The target is an IS200-like transposase from Algoriphagus, or possibly one domain of it: MRHSHSDIWTHLVFSTKGHKPSIDSLKVDIIKQGLGDFIASIPDQHGTFCVLVDHFHMLIKLPENLSVNQLAEQIQELISQRLRQEGFDPDTLEWDSDYHAHSVSLNRLSMEKSLIERQDIKHKEISLKEELKFLGL

The starting design is a minibinder of 84 residues: QKYGYIQIEIEKQDGDYNYFYFIWMYEKDDDDDDDGKIKYKVKLLTFKIDANDDVTDKVEKYEFDDEEDAILVLLLLLLKILLQ

Modelled complex:
């Protein structure tokens, strides 16, 4: 029945292939629009994200019927589809085969949202490579 | 080879300001420089966020030859943050 409730939040990190700074300003705008529309398409979803030149972060409530891997695949396919719609060759932006995901406790959601929205400031001081090491990649 | 790493994240509200603190301690794994010594780095990044959502940031950086010295400084930074 529909009485099950899950309230599992994930912090996802997707990196460009080879950590290349492949996400230029036009692609940033397309990706932001796509992620925003994806969040809006899910009832009661209140996630957030930050898109950088070589990766993006997303905080999102895991939809009840998806695994984390299924969610990650849907996000990547969404972005690929949006880039194709804007006329970009699929090979202009490739994602690393490895992504990172970890759960976020409910009492830390406000802090995590704030940190995700300010990743541009954090990355003035640590590189994507250093961050991935802290994330176990 | 990376052998030691620590990441600590702290949020504190102080009046009209919200503060986020990130403390990293890690071994510099590509620092086989000309002398071949392994270095231990500690960084403290502070975001200060005012009521208008304007952010200023500050970074404090430390480097040590001994892991024990890096751990001591990490603990002193953490204590300073928690006691202020």
């Amino acid at each position: 029945m529909r009485h099950s409730h899950s309230d599992i939040w994930t912090h996802l990190v997707f990196s460009t292939k080879g950590h290349k700074p492949s996400i230029d300003s036009l692609k940033v705008d397309i990706i932001k629009q796509g992620l925003g529309d994806f969040i809006a398409s899910i009832p009661d979803q209140h996630g957030t994200f930050c898109v950088l030149v070589d990766h993006f972060h997303m905080l999102i409530k895991l939809p009840e019927n998806l695994s984390v891997n299924q969610l990650a695949e849907q996000i990547q396919e969404l972005i690929s589809q949006r880039l194709r719609q804007e006329g970009f060759d699929p090979d202009t932006l490739e994602w690393d085969s490895d992504y990172h995901a970890h759960s976020v406790s409910l009492n830390r959601l406000s802090m995590e949202k704030s940190l995700i929205e300010r990743q541009d400031i954090k990355h003035k001081e640590i590189s994507l490579k250093e961050e991935l090491k802290f994330l176990g990649l | 080879q990376k052998y030691g790493y620590i990441q600590i994240e702290i949020e504190k509200q102080d009046g009209d300001y919200n503060y986020f603190y990130f403390i990293w301690m890690y071994e510099k794994d590509d620092d086989d420089d000309d002398d071949g010594k392994i270095k231990y780095k500690v960084k403290l990044l502070t975001f200060k966020i005012d009521a208008n959502d304007d952010v200023t940031d500050k970074v404090e950086k430390y480097e040590f030859d001994d892991e024990e010295d890096a751990i001591l400084v990490l603990l002193l930074l953490l204590l300073k943050i928690l006691l202020q």

The site lies near the target's C-terminus, a mostly helical stretch from R108 to F134. It mixes hydrophobic side chains (M111, L115, I121, I126, F134) with charged ones such as R118, K122, E125 and K129. Throughout, residues numbered above 100 are the target's and the rest are the binder's. All structures and binding effects here are computed, not measured.

Each variant is built on the best design so far, the incumbent, and compared with it. The starting design, our first incumbent, cannot be placed on the target with confidence.

One would expect the F20V variant to bind more weakly than the incumbent. The swap trades an aromatic ring on strand 2 for a small branched side chain. Neither design has a reliable pose, so contacts cannot explain the difference.

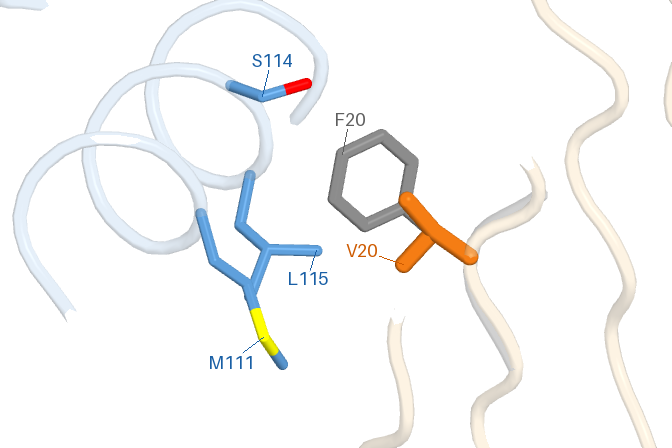
F20V near target M111, S114 and L115, with the old side chain gray, the new one orange and target residues blue. Only one of the repeated predictions is pictured each time, with dashes for its possible hydrogen bonds; the text goes by what most predictions agree on, which may be fewer bonds.

The likely effect of Y5F+F22N is that binding gets weaker. A loop tyrosine loses its hydroxyl, and a ring on strand 2 becomes a small polar amide. The placement is still uncertain, and the two effects cannot be separated.

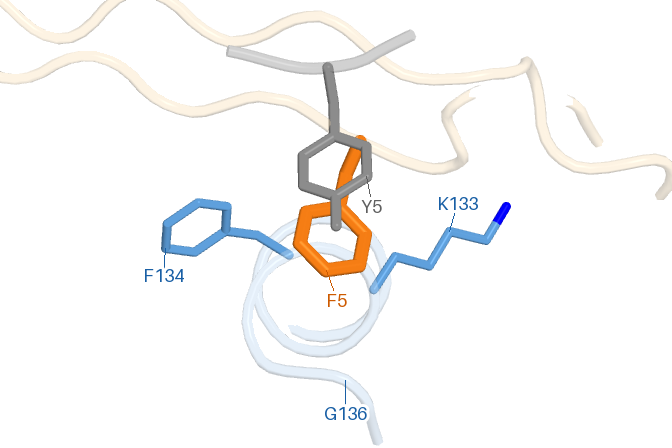
Y5F near target K133, F134 and G136.

K61R is predicted to leave the binder's hold on the target tighter. A credible pose now appears, in which R61, on strand 4, forms a salt bridge with E125. Arginine keeps lysine's charge but offers a broader group with more hydrogen-bond donors, which may suit that carboxylate better. K61R becomes the incumbent.

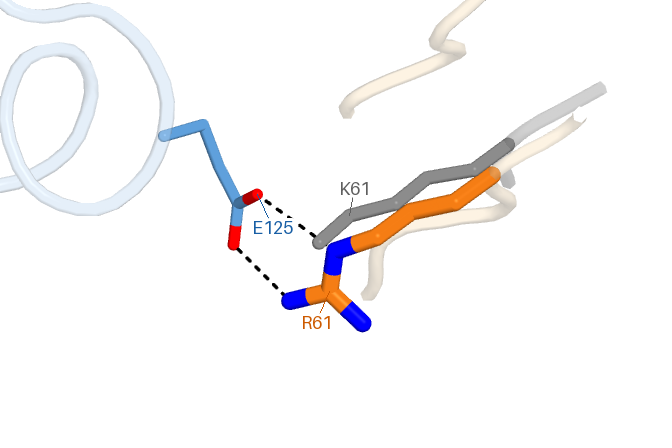
K61R beside target E125.

Once D57E is introduced, the binder is modelled as binding more loosely. D57, on strand 4, rests against I121. Glutamate has the same charge and one more methylene, yet the pose becomes uncertain. The extra length may fit poorly, though there are no new contacts to confirm it.

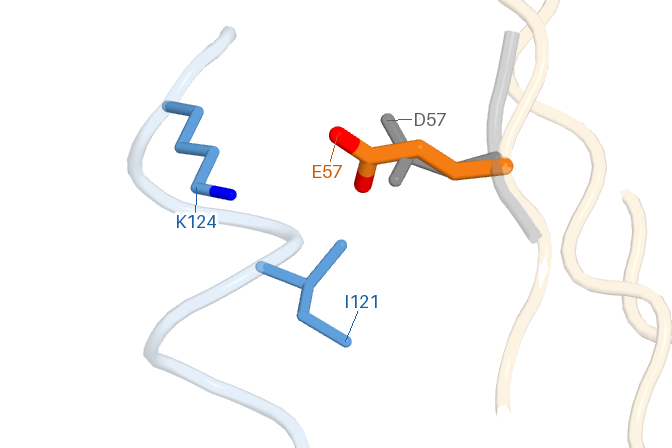
D57E near target I121 and K124.

Our model estimates that F22L diminishes binding. In the incumbent, F22 lies against L115, and with leucine there is no dependable pose. Both side chains are hydrophobic, so the size or flat face of the ring probably matters.

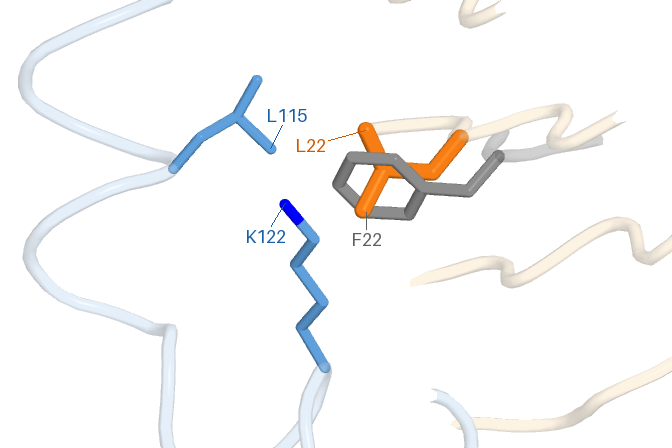
F22L near target L115 and K122.

With Y26F+D53T, the binder is expected to bind less tightly. Y26, on strand 2, contacts I126, E130 and F134, while D53, on strand 4, pairs with the charge of R118. The swaps remove a hydroxyl and a negative charge, and the pose is no longer trustworthy. Either loss could be responsible.

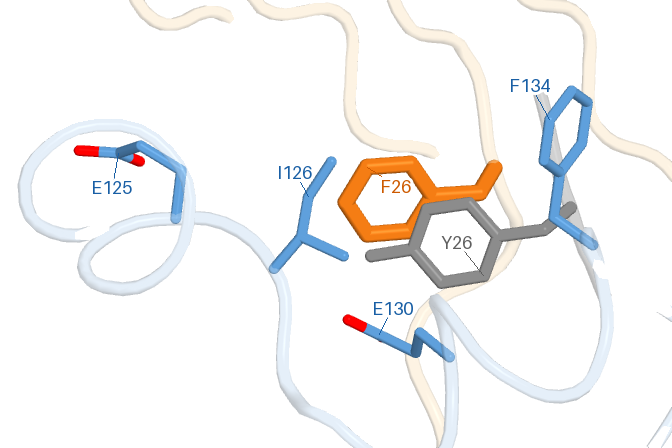
Y26F near target E125, I126, E130 and F134.

The F47K variant would be expected to bind far more weakly than the incumbent. F47, on strand 3, sits against I121, and with lysine the binder has no clear placement. A positive charge is plausibly a poor substitute for a ring on this hydrophobic spot, especially near R118 and K122.

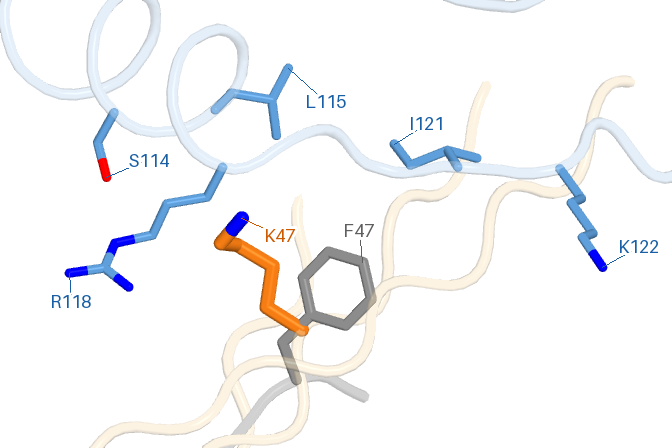
F47K near target S114, L115, R118, I121 and K122.

The likely effect of F22W is that binding gets much stronger. Tryptophan keeps the contact with L115 and also reaches K122, whose long aliphatic stem can lie against an indole ring. Elsewhere, E9 now meets L115 and L45 meets I121. Taken with the leucine result, this suggests that position 22 rewards a broad aromatic surface. F22W joins K61R in the incumbent.

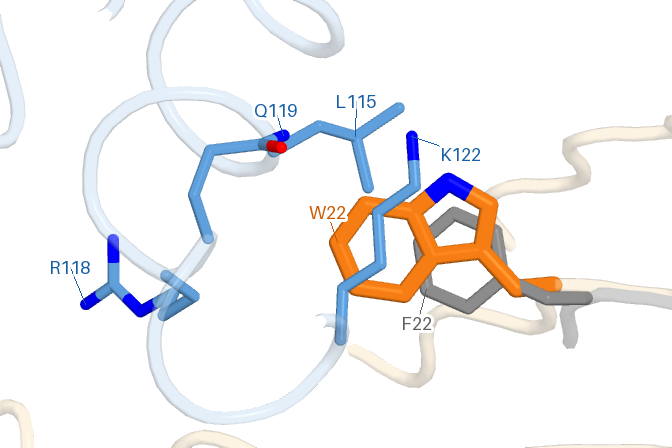
F22W among target L115, R118, Q119 and K122.

I49G leaves the predicted hold on the target far looser. I49, on strand 3, leans on R118, whereas glycine makes no lasting contact. F20 and W22 pick up R118, but F20 loses M111 and L115, and D57 loses I121. Removing the side chain seems to disturb packing well beyond its own position, and glycine may also loosen the strand.

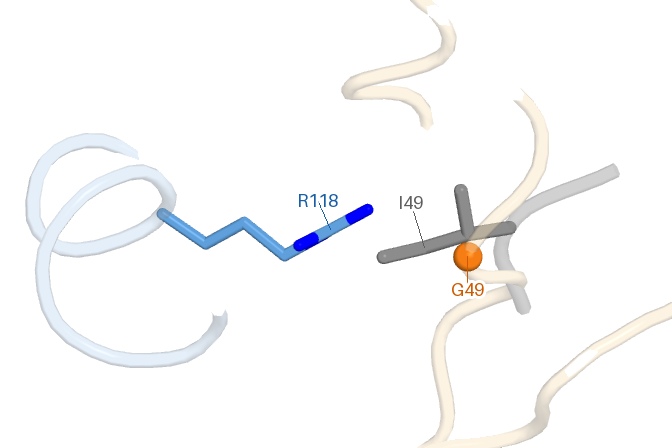
I49G beside target R118.

Once D53I is made, the binder is predicted to bind much more loosely. In the current incumbent, D53 only grazes R118. Isoleucine packs against E117 and R118, and the binder shifts: F47 reaches S114, and I49 reaches S110 and M111. Meanwhile Q7 loses its hydrogen bond to K122, and E9 moves away from L115 and E112. The new local contacts appear to come at the price of a poorer overall fit.

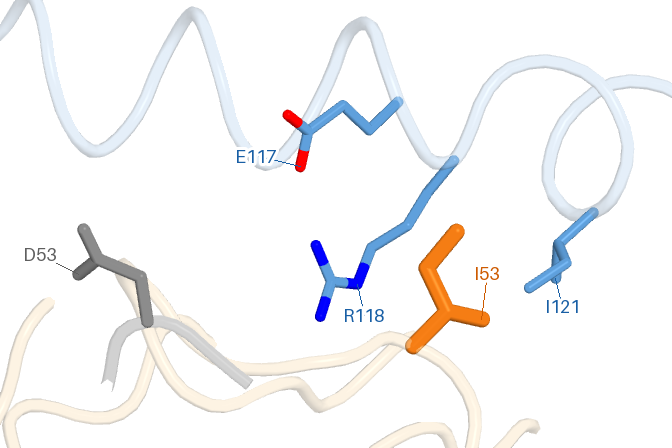
D53I near target E117, R118 and I121, with the old binder laid onto the new pose.

Our model estimates that L45A sharply diminishes binding. L45, on strand 3, covers part of I121, and alanine is too short to keep steady contact. W22 gains R118 and W24 gains E125, while I49 loses R118 and E9 leaves E112. These rearrangements apparently cannot replace the hydrophobic packing of leucine.

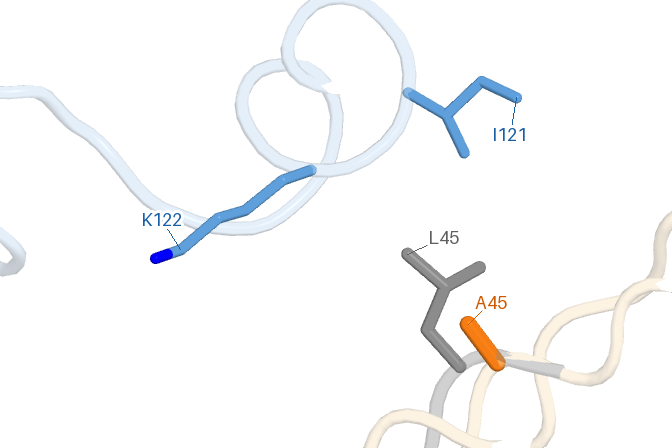
L45A near target I121 and K122.

With F20H+D29E, the binder is expected to bind far less tightly. F20 spans M111, S114 and L115, and D29, in a loop, forms a salt bridge with K129. The variant has no reliable pose. A more polar ring may suit the hydrophobic patch badly, or the longer acid may misplace its charge, but neither swap is tested alone.

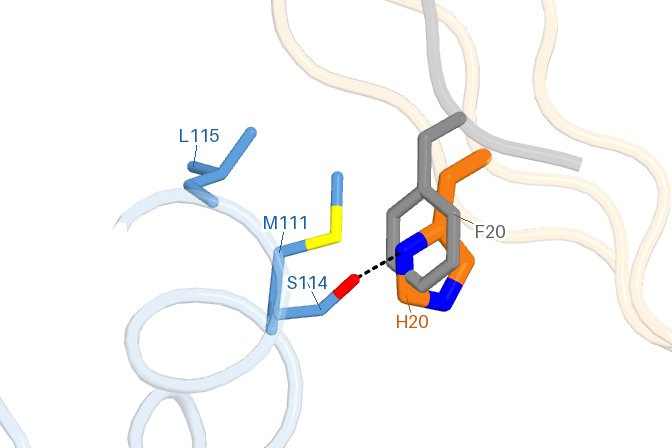
F20H near target M111, S114 and L115.

One would expect the D29H+K43R variant to bind far more weakly than the incumbent. Histidine removes the negative charge that pairs with K129. Arginine replaces a lysine on strand 3 that grips E125 twice, through a salt bridge and a hydrogen bond to its backbone. The placement becomes uncertain, and this pair alone cannot tell us which swap matters.

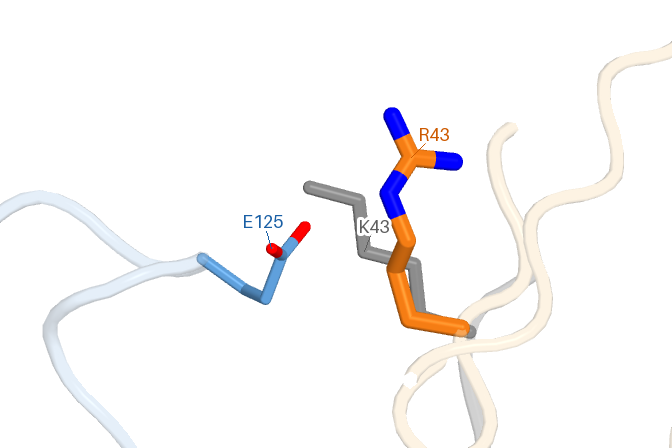
K43R, from the D29H+K43R variant, beside target E125.

The likely effect of K43R by itself is that binding gets much weaker. R43 keeps the salt bridge with E125 but loses the backbone hydrogen bond. Y26 now bonds to that backbone and Y5 moves to K122 and I126, while Y5 loses K133 and both W24 and Y26 lose F134. Lysine's compact tip may be what allows the double grip. This swap could account for the previous result without D29H. Notice that the same exchange is favored at position 61, facing the same glutamate, so charge alone does not settle the choice.

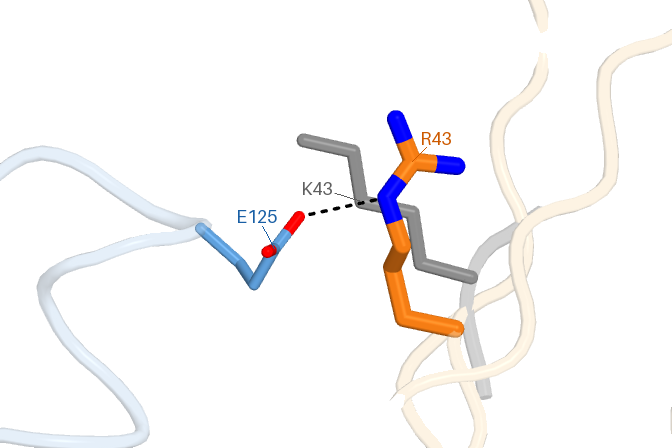
K43R beside target E125.

E9M is predicted to leave the binder's hold far looser. E9, on strand 1, touches L115 but sits close to the like charge of E112, so methionine might seem an easy gain. Instead, the model can no longer place the binder with confidence. The contacts do not explain this, although the glutamate might benefit from the positive charge of nearby R108.

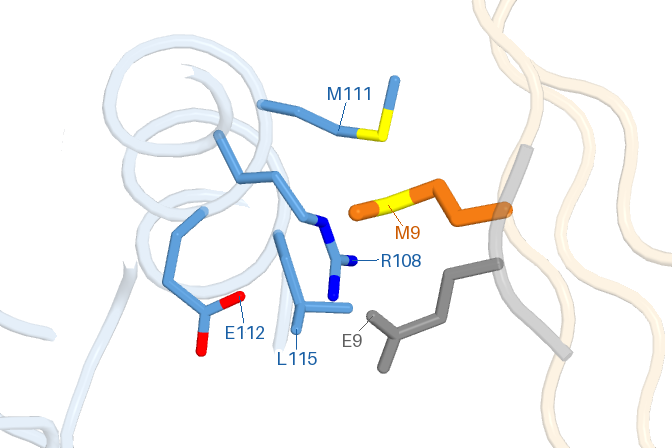
E9M near target R108, M111, E112 and L115.

Once L45V+I49T is introduced, the binder is expected to bind much more loosely. V45 only brushes I121, and T49 has no steady contact where isoleucine met R118. E9 gains M111 and W22 gains R118, but E9 leaves E112, Y5 loses K133 and W24 loses F134. The effects cannot be apportioned, though they agree with L45A and I49G: strand 3 seems to need bulky hydrophobic side chains at both positions.

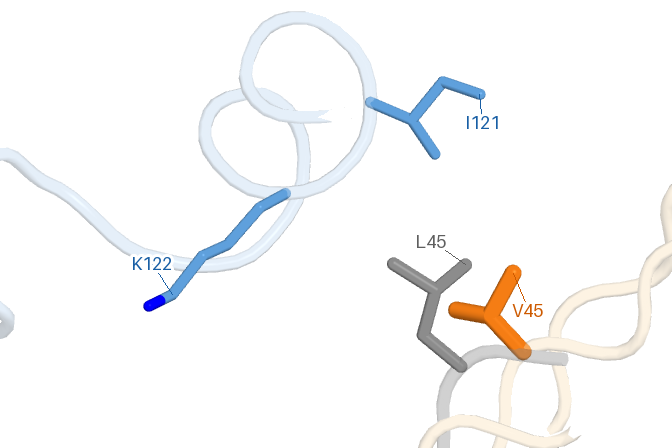
L45V near target I121 and K122.

Our model estimates that E11M+V55F boosts binding. On strand 1, M11 keeps the contact with M111 while replacing a charge with a nonpolar side chain. On strand 4, F55 presents a larger surface to I121 than valine does. D29 also packs against K129 now, and D57 leaves I121. Better hydrophobic matching is a reasonable explanation, but neither swap can be credited individually. Both pass into the incumbent.

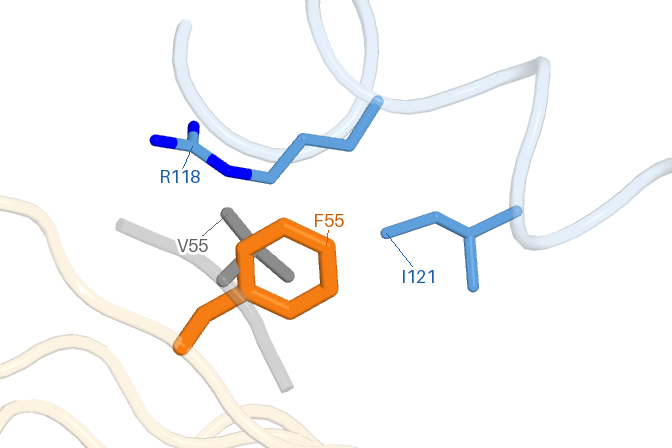
V55F near target R118 and I121.

The best design overall is therefore E11M+F22W+V55F+K61R. It has a confidently modelled interface and is predicted to bind far better than the starting design.

Its sequence is: QKYGYIQIEIMKQDGDYNYFYWIWMYEKDDDDDDDGKIKYKVKLLTFKIDANDDFTDKVERYEFDDEEDAILVLLLLLLKILLQ

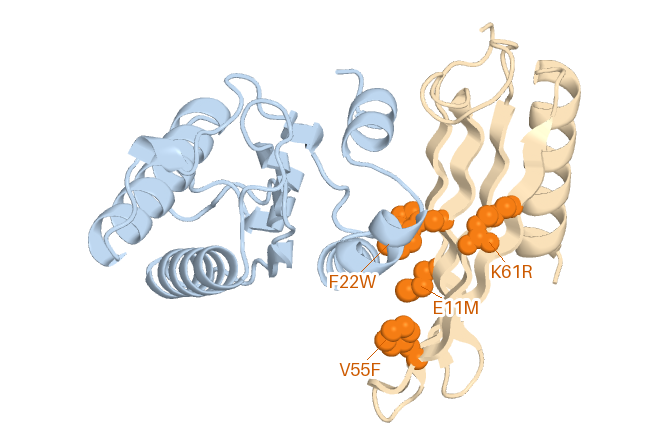
The final complex, with the target pale blue, the binder pale orange and the side chains that differ from the start as orange spheres.

For this target, the predictions favor a sheet that lays large hydrophobic side chains across the helical site. M11 and F20 cover M111, while F20, W22 and F47 surround L115. L45 and F55 meet I121, and F47 and I49 rest on R118. The clearest single gain is tryptophan at position 22, which spans L115 and K122. Toward the C-terminal end of the site, the aromatic residues Y5, W24 and Y26 gather around F134, though their individual contributions are not established.

The favored polar contacts are particular about shape. E125 is best served by lysine at position 43 and arginine at 61. D29 pairs with K129, and Q7 forms a hydrogen bond with K122. E9, whose backbone bonds to R108, is preferred over methionine despite its proximity to E112.

The predictions argue against shrinking the side chains at 20, 22, 45 and 49, putting lysine at 47, or placing isoleucine at 53, which shifts the pose. They also caution against assuming that a swap is harmless because it preserves charge, as K43R and D57E illustrate.